# Nanobody design against a phage protein from unclassified Ounavirinae

Target, a phage protein or one domain of it: MLSATEARLKSKAILESKYLGLQSEMQMSIDKAIENGDMTASIYGNFSSQGILHIEKVYTEAGYKVTKNSDLRGEKTITVNW

Starting nanobody, numbered sequentially along the chain: QVQLQESGGGLVQPGGSLRLSCAASGSVSKILATGWYRQPPGKQREWVATIYQFGTIRYADSVKGRFAISRDNAKNTVYLQMNDLKPEDTAVYYCNAKIADDESWGQGTQVTVSS

Co-folded model of the target and the binder:
């Protein structure tokens, strides 16, 4: 029988694995911005609401200011600033 | 600022092929996605295909399997290969570049599919 603590850890690991690709995109965008001497970086795409929330949480906890925007087609821009 | 120039449009018979080009200049390193849209005569502009900064590609259902988007980073150019063209593909085709909270549009190139 799983404890609630073990269940939460397993669920968190699933979410991190599910959105590893999205997090890699944001990290590549940040690395590119650093190389250019910029203090802002963005990614753009057809991201799920859960994926957006995951990225927002991860980067906010890491100390970034995170903003989001949607275009008329419903695709999302996620921007981080430092 | 990014400037976009489309080329490669023309007249083609049904079943034929065309390749459109979208050359980008200016702040090209800031581009998050490049896409193709089209406006058929008397209709609203509609999305066709997008290639994103890190290589993901998406197509509208109406063109899947017939159109292919690709990118040449050395030339800052995005291509739309259009195969098995149909009369309903007749439209002005526009290139669009997404840059953070803004976007740029080209002037458009006419594609006419007609017997």
């Amino acid at each position: 029988m799983l404890s609630a603590t073990e269940a939460r850890l397993k669920s968190k690991a699933i979410l991190e694995s599910k959105y590893l690709g999205l997090q890699s995109e944001m990290q590549m965008s940040i690395d590119k911005a650093i190389e250019n001497g910029d203090m802002t970086a963005s990614i753009y795409g057809n991201f799920s609401s859960q994926g957006i929330l995951h990225i927002e949480k991860v980067y906010t906890e890491a100390g970034y200011k995170v903003t989001k925007n949607s275009d008329l087609r419903g695709e999302k821009t996620i921007t981080v600033n430092w | 600022q990014v400037q976009l120039q489309e080329s490669g449009g023309g007249l083609v018979q049904p079943g034929g092929s065309l390749r459109l080009s979208c050359a980008a200049s200016g702040s090209v390193s800031k581009i998050l996605a490049t896409g193709w849209y089209r406006q058929p005569p008397g209709k609203q502009r509609e999305w066709v295909a997008t290639i994103y900064q890190f290589g993901t590609i998406r197509y509208a259902d109406s063109v899947k399997g017939r159109f292919a988007i690709s990118r040449d980073n050395a030339k800052n150019t995005v291509y739309l290969q259009m195969n098995d063209l149909k009369p309903e593909d007749t439209a002005v085709y526009y290139c669009n570049a997404k840059i953070a909270d803004d976007e740029s549009w080209g002037q458009g190139t006419q594609v006419t599919v007609s017997s």

All structures and binding outcomes here were computed, and none was measured experimentally.

## 1. p.Ser29Asn + p.Arg58Glu

Together, p.Ser29Asn + p.Arg58Glu were predicted to weaken binding. In CDR1, binder Ser29 had made a backbone hydrogen bond to target Lys32, whereas asparagine found no steady partner. In CDR2, Arg58 had formed a salt bridge with target Glu75, despite lying near target Arg73. Glutamate instead paired with target Arg8 and Lys12 in a different pose, suggesting that charge reversal disfavored the original site. The starting design remained the parent.

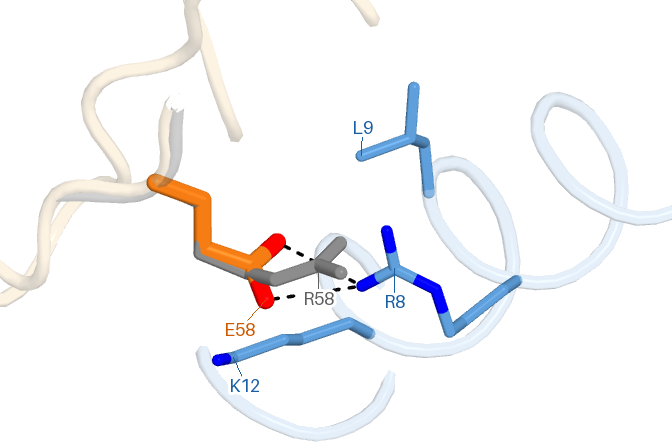
p.Arg58Glu near target Arg8 and Lys12, with the old binder laid onto the new pose (old side chain gray, new orange, target residues blue). Throughout, dashed lines are the polar contacts of just the one model drawn; only those that persist from model to model count as bonds in the text.

## 2. p.Lys30Leu

The edit p.Lys30Leu left predicted binding about the same. Neither side chain touched the target steadily from this CDR1 position. Binder Asp101 gained a hydrogen bond to target Asn69, but the edit was not kept.

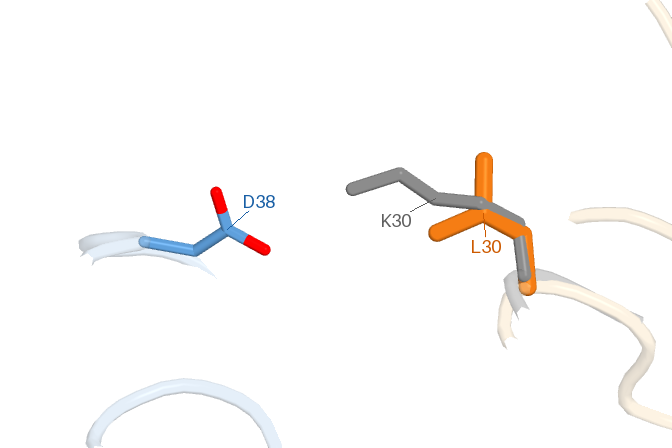
p.Lys30Leu with target Asp38.

## 3. p.Arg58Tyr

For p.Arg58Tyr, the predicted effect was negative, and no reliable pose emerged. Tyrosine could not reproduce arginine's salt bridge with target Glu75. That attraction may have mattered more than any repulsion from target Arg73, so Arg58 stayed.

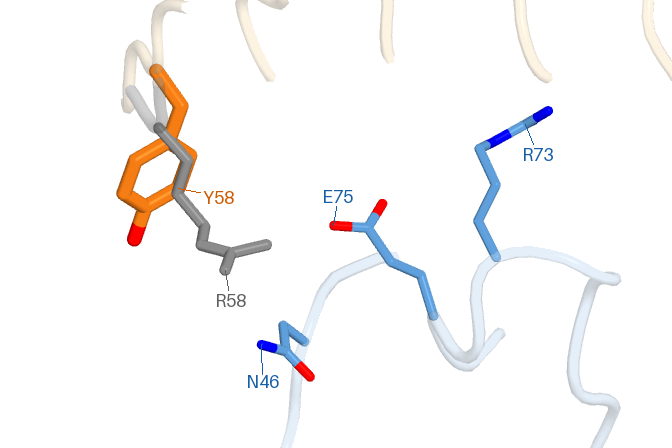
p.Arg58Tyr with target Asn46, Arg73 and Glu75.

## 4. p.Tyr52Lys + p.Ala100Pro

The pair p.Tyr52Lys + p.Ala100Pro was predicted to improve binding and became the parent. In CDR2, Tyr52 had rested against target Tyr44, Gly45 and Glu75, hydrogen-bonding to the last. Lysine instead formed a salt bridge with Glu25 on a target helix and a hydrogen bond to the target Tyr44 backbone, both suited to its long, positive side chain.

In CDR3, Pro100 gave up alanine's backbone hydrogen bond to target Thr77 and only grazed target Ser42. Binder Gln53 and Asp101 gained hydrogen bonds to the target Ser42 backbone and target Asn69, respectively. Neither edit was tested alone.

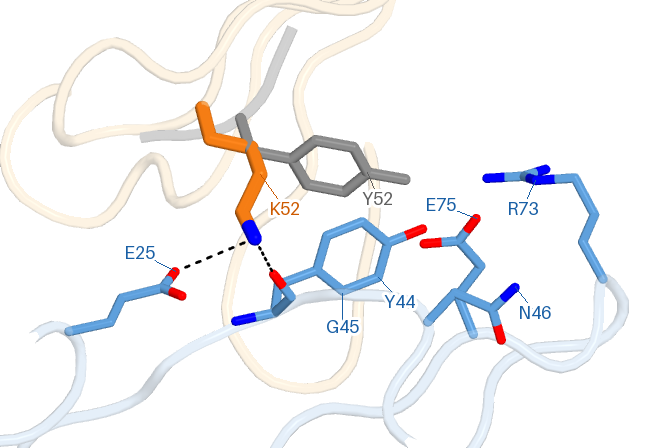
p.Tyr52Lys with target Glu25, Tyr44, Gly45 and Glu75.

## 5. p.Phe54Leu

Predicted binding weakened sharply with p.Phe54Leu, which was discarded. Phe54 in CDR2 had lain against Glu25, Met28 and Ser29 on a target helix, and the variant could not be placed with confidence. Leucine is also hydrophobic, so the ring's size and flat shape probably mattered.

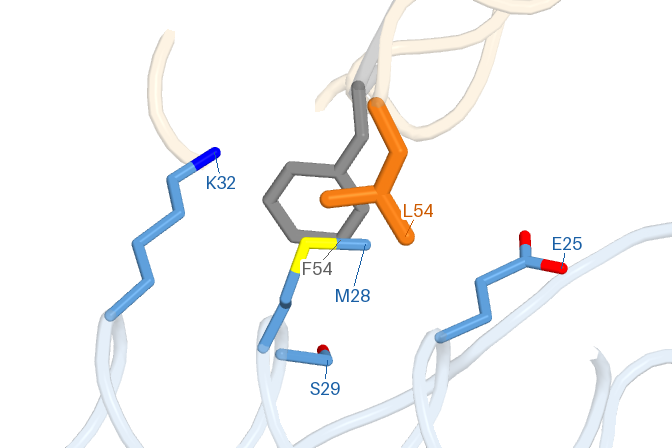
p.Phe54Leu laid onto the earlier design's pose, with target Glu25, Met28, Ser29 and Lys32.

## 6. p.Lys52Tyr + p.Ile57Leu

Combining p.Lys52Tyr + p.Ile57Leu was predicted to impair binding greatly. Tyrosine recovered its earlier contacts, but the salt bridge to target Glu25 disappeared, the pose shifted, and binder Gln53 lost its bond to the target Ser42 backbone. Position 57 in CDR2 made no steady contact with either side chain. Losing lysine was thus the likelier cause, though it was not isolated. The parent stood.

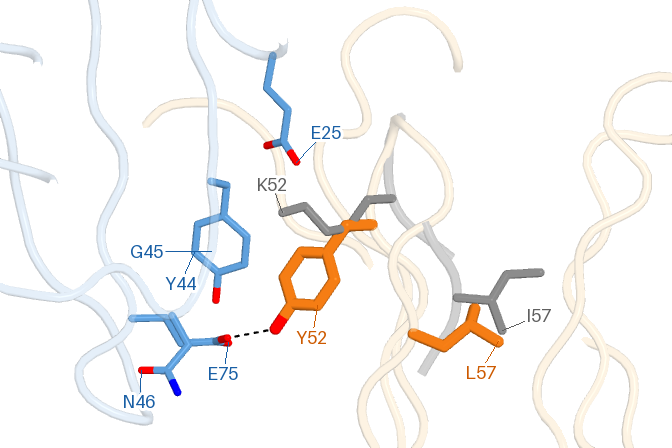
p.Lys52Tyr + p.Ile57Leu with target Glu25, Tyr44, Gly45 and Glu75.

## 7. p.Ser29Lys + p.Gln53Trp

The predicted effect of p.Ser29Lys + p.Gln53Trp was strongly negative, with no dependable pose, and both were dropped. Binder Ser29 had hydrogen-bonded to target Lys32, and Gln53 in CDR2 to the target Ser42 backbone. A lysine might have repelled target Lys32, or the bulky tryptophan might have crowded the strand.

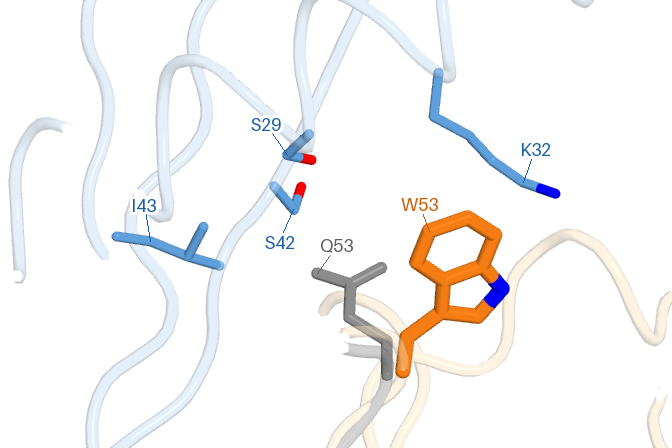
p.Gln53Trp with target Ser29, Lys32, Ser42 and Ile43.

## 8. p.Ala33Gly

The edit p.Ala33Gly was predicted to weaken binding and was not retained. Ala33 in CDR1 had touched target Tyr44, while glycine made no lasting contact. Removing one methyl group probably cost a snug fit against the ring and may also have loosened the backbone.

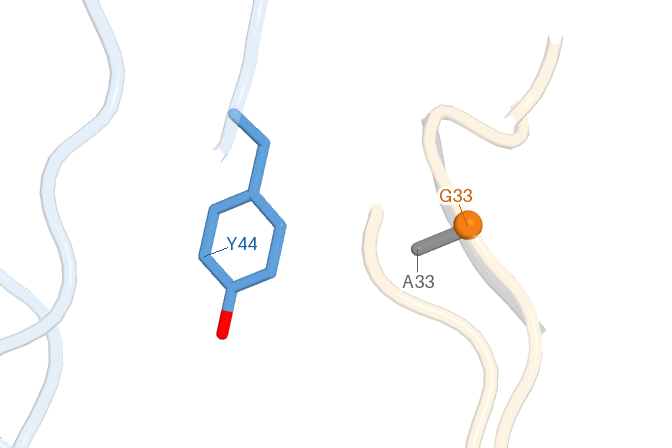
p.Ala33Gly with target Tyr44.

## 9. p.Lys30Arg + p.Phe54Arg

With p.Lys30Arg + p.Phe54Arg, predicted binding fell steeply and the pose became uncertain. Binder Lys30 had only brushed target Asp38, and arginine preserved its charge. Replacing the Phe54 ring beside target Met28 with a charged chain was the more plausible cause, in line with step 5. Neither edit was kept.

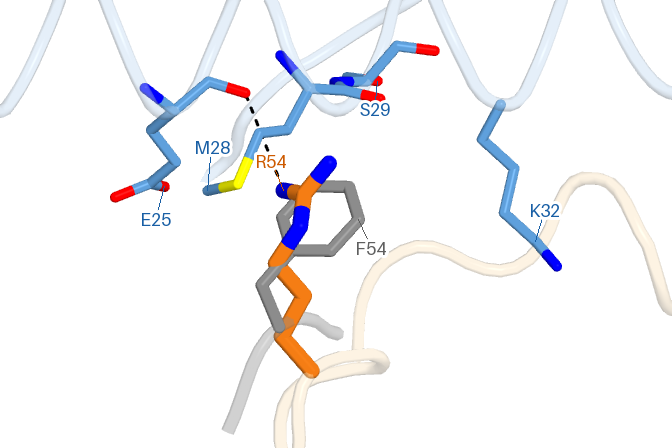
p.Phe54Arg with target Glu25, Met28, Ser29 and Lys32.

## 10. p.Leu32Tyr + p.Phe54Met

The pair p.Leu32Tyr + p.Phe54Met was predicted to impair binding severely and was set aside. No reliable pose was obtained. Leu32 in CDR1 had sat against target Ser42 and Tyr44, where tyrosine may have been too large. Flexible methionine also lacked the flat face of Phe54, so either edit could have contributed.

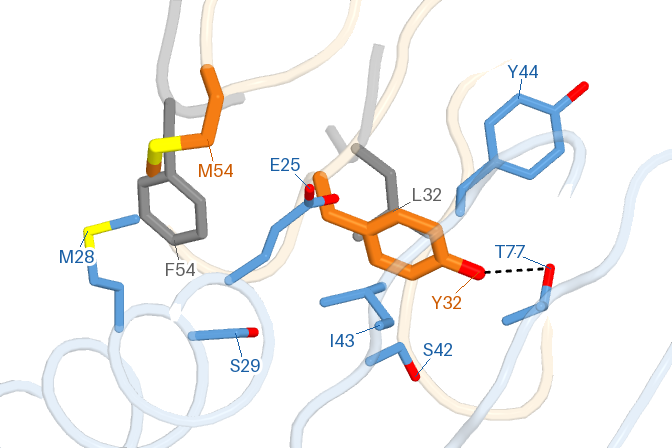
p.Leu32Tyr + p.Phe54Met with target Glu25, Met28, Ser42 and Tyr44.

## 11. p.Gln53Leu

For p.Gln53Leu, the predicted effect was strongly negative. Leucine could not supply glutamine's hydrogen bond to the target Ser42 backbone and merely grazed target Lys32. Binder Ser29 also lost its bond to that lysine. A new salt bridge from binder Lys98 to target Asp71 did not compensate, suggesting that position 53 needed its polar group. Gln53 was retained.

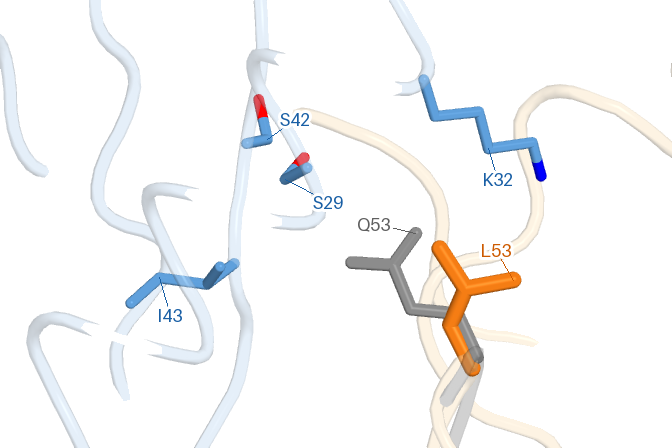
p.Gln53Leu with target Ser29, Lys32, Ser42 and Ile43.

## 12. p.Leu32Pro

The edit p.Leu32Pro was predicted to strengthen binding and was carried forward. Leucine had contacted target Ser42 and Tyr44, whereas proline lay against target Ser42 and Ile43. Binder Lys30, framework Tyr37 and Lys98 in CDR3 gained packing with target Asn36, Leu72 and Asp71, respectively.

The gain came despite losing the hydrogen bonds from binder Ser29 to target Lys32 and from binder Gln53 to target Ser42, along with Phe54's contact with target Glu25. The compact, rigid proline may have reshaped CDR1 and let the binder settle more favorably.

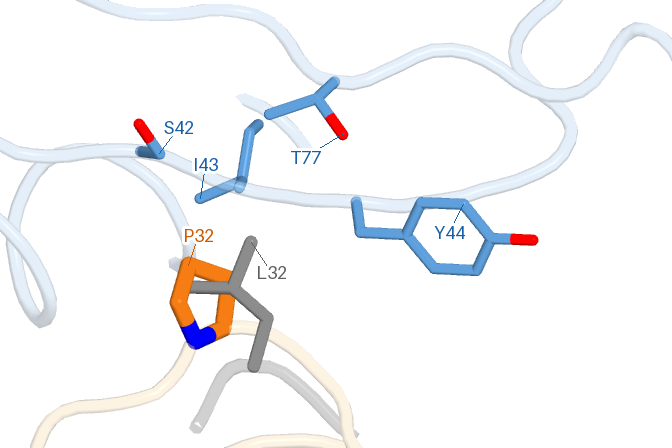
p.Leu32Pro with target Ser42, Ile43 and Tyr44.

## 13. p.Pro32Leu + p.Asp101Arg

Together, p.Pro32Leu + p.Asp101Arg were predicted to weaken binding, leaving the parent unchanged. Leucine returned to its earlier contacts, reversing a favorable edit. Asp101 in CDR3 had hydrogen-bonded to target Thr67 and Thr79, but arginine held neither. Binder Tyr37 and Gln53 gained hydrogen bonds, while binder Lys30, Tyr37 and Trp47 lost packing. Arginine's own share of the outcome was unclear.

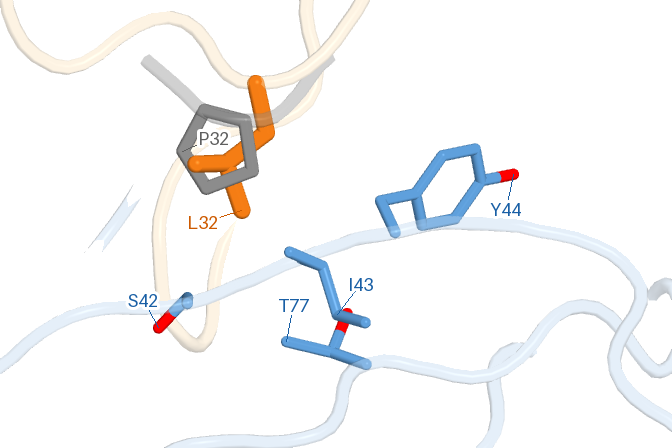
p.Pro32Leu with target Ser42, Ile43 and Tyr44.

## 14. p.Ile99Thr

Predicted binding was impaired by p.Ile99Thr, so isoleucine stayed. Both side chains had only marginal contact with the target, near Thr77. However, binder Asp101 lost its hold on target Thr67 and Thr79, while it and Pro100 made backbone hydrogen bonds to target Asn69. Isoleucine may therefore have helped indirectly, by positioning CDR3.

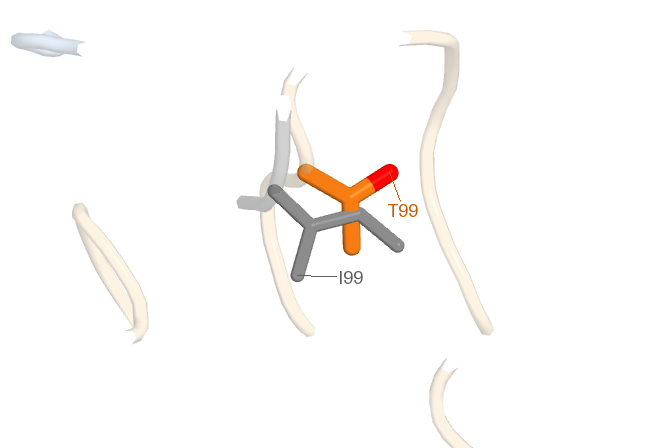
p.Ile99Thr, with no target residue close enough to be drawn.

## 15. p.Lys30Leu

On this parent, p.Lys30Leu was predicted to improve binding and was adopted. Lysine had by now packed against target Asn36 and formed a salt bridge with target Asp38, whereas leucine simply rested against Asp38. Binder Ser29 gained a hydrogen bond to target Asp38, binder Gln53 gained one to target Ser29, and Pro32 reached target Tyr44. Binder Asp101 lost contact with target Thr79.

Giving up the salt bridge apparently allowed a better arrangement of the neighboring residues. The same edit had been neutral in step 2, when position 30 had no steady contact, so its value depended on the intervening edits.

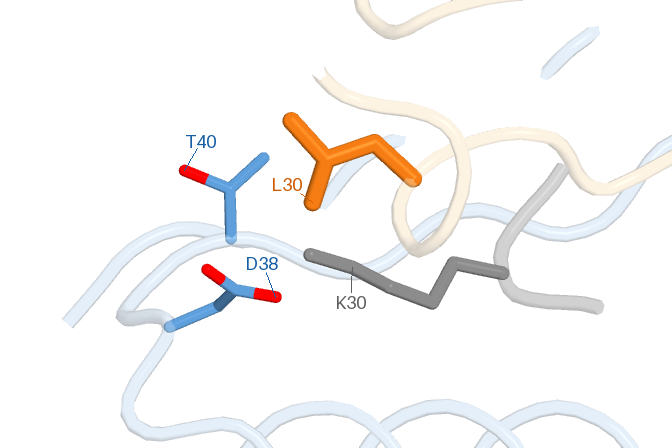
p.Lys30Leu with target Asp38 and Thr40, the old binder laid onto the new pose.

## 16. p.Pro32Leu + p.Asp101Leu

The predicted effect of p.Pro32Leu + p.Asp101Leu was strongly negative, and neither was kept. Leu32 lacked proline's contact with target Ile43. Leu101 could not replace the hydrogen bond to target Thr67 and only skimmed target Asn69. Binder Ser29 and Leu30 also let go of target Asp38, and binder Gln53 of target Ser29. This suggested that proline supported those contacts, although both edits may have contributed.

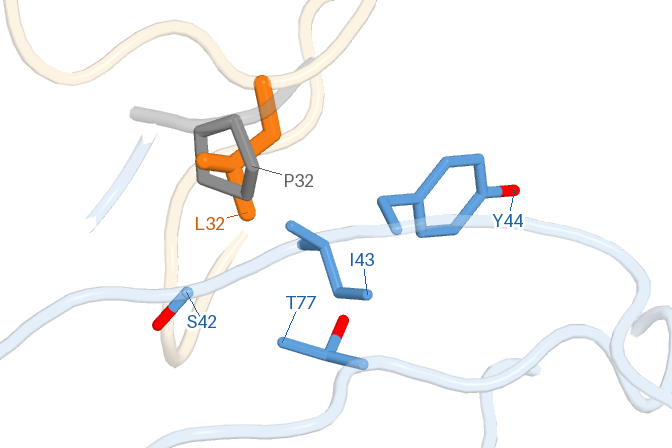
p.Pro32Leu with target Ser42, Ile43 and Tyr44.

## The best design and what the predictions favored

The best design came from step 15 and carried p.Lys30Leu + p.Leu32Pro + p.Tyr52Lys + p.Ala100Pro. It was predicted to bind far better than the starting nanobody, with a confidently modelled interface.

Final sequence: QVQLQESGGGLVQPGGSLRLSCAASGSVSLIPATGWYRQPPGKQREWVATIKQFGTIRYADSVKGRFAISRDNAKNTVYLQMNDLKPEDTAVYYCNAKIPDDESWGQGTQVTVSS

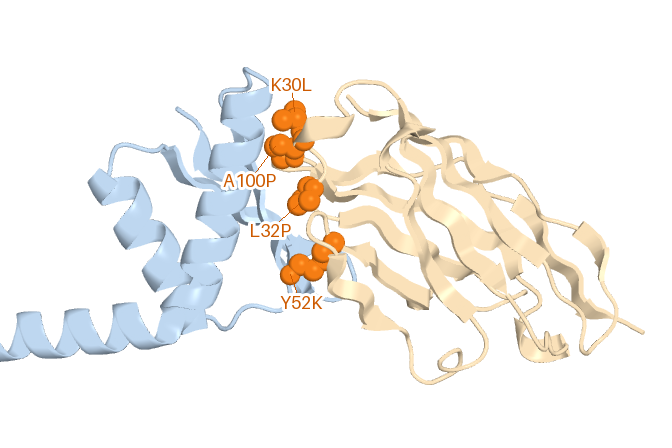
The final complex, with the target pale blue, the binder pale orange and side chains that differed from the start as orange spheres.

In CDR1, the predictions favored compact proline at binder position 32 and alanine at 33 against the target strand from Ser42 to Tyr44. In that setting, leucine at 30 and a hydrogen-bonding serine at 29 suited target Asp38.

In CDR2, they favored positive side chains at 52 and 58, facing target Glu25 and Glu75. Polar glutamine at 53 bonded to target Ser29 and the Ser42 backbone, while the phenylalanine ring at 54 covered target Met28, Ser29 and Lys32.

In CDR3, Lys98 paired with target Asp71, Pro100 lay against target Thr40 and Thr79, and Asp101 bonded to target Thr67, though none was varied alone. Framework Tyr37, Trp47 and Trp105, all untested, covered the target's Leu72 and Arg73 loop.

The predictions argued against removing the ring at binder position 54, the polar group at 53, the positive charge at 58 or the methyl at 33. They also disfavored larger residues at 32 and threonine in place of Ile99.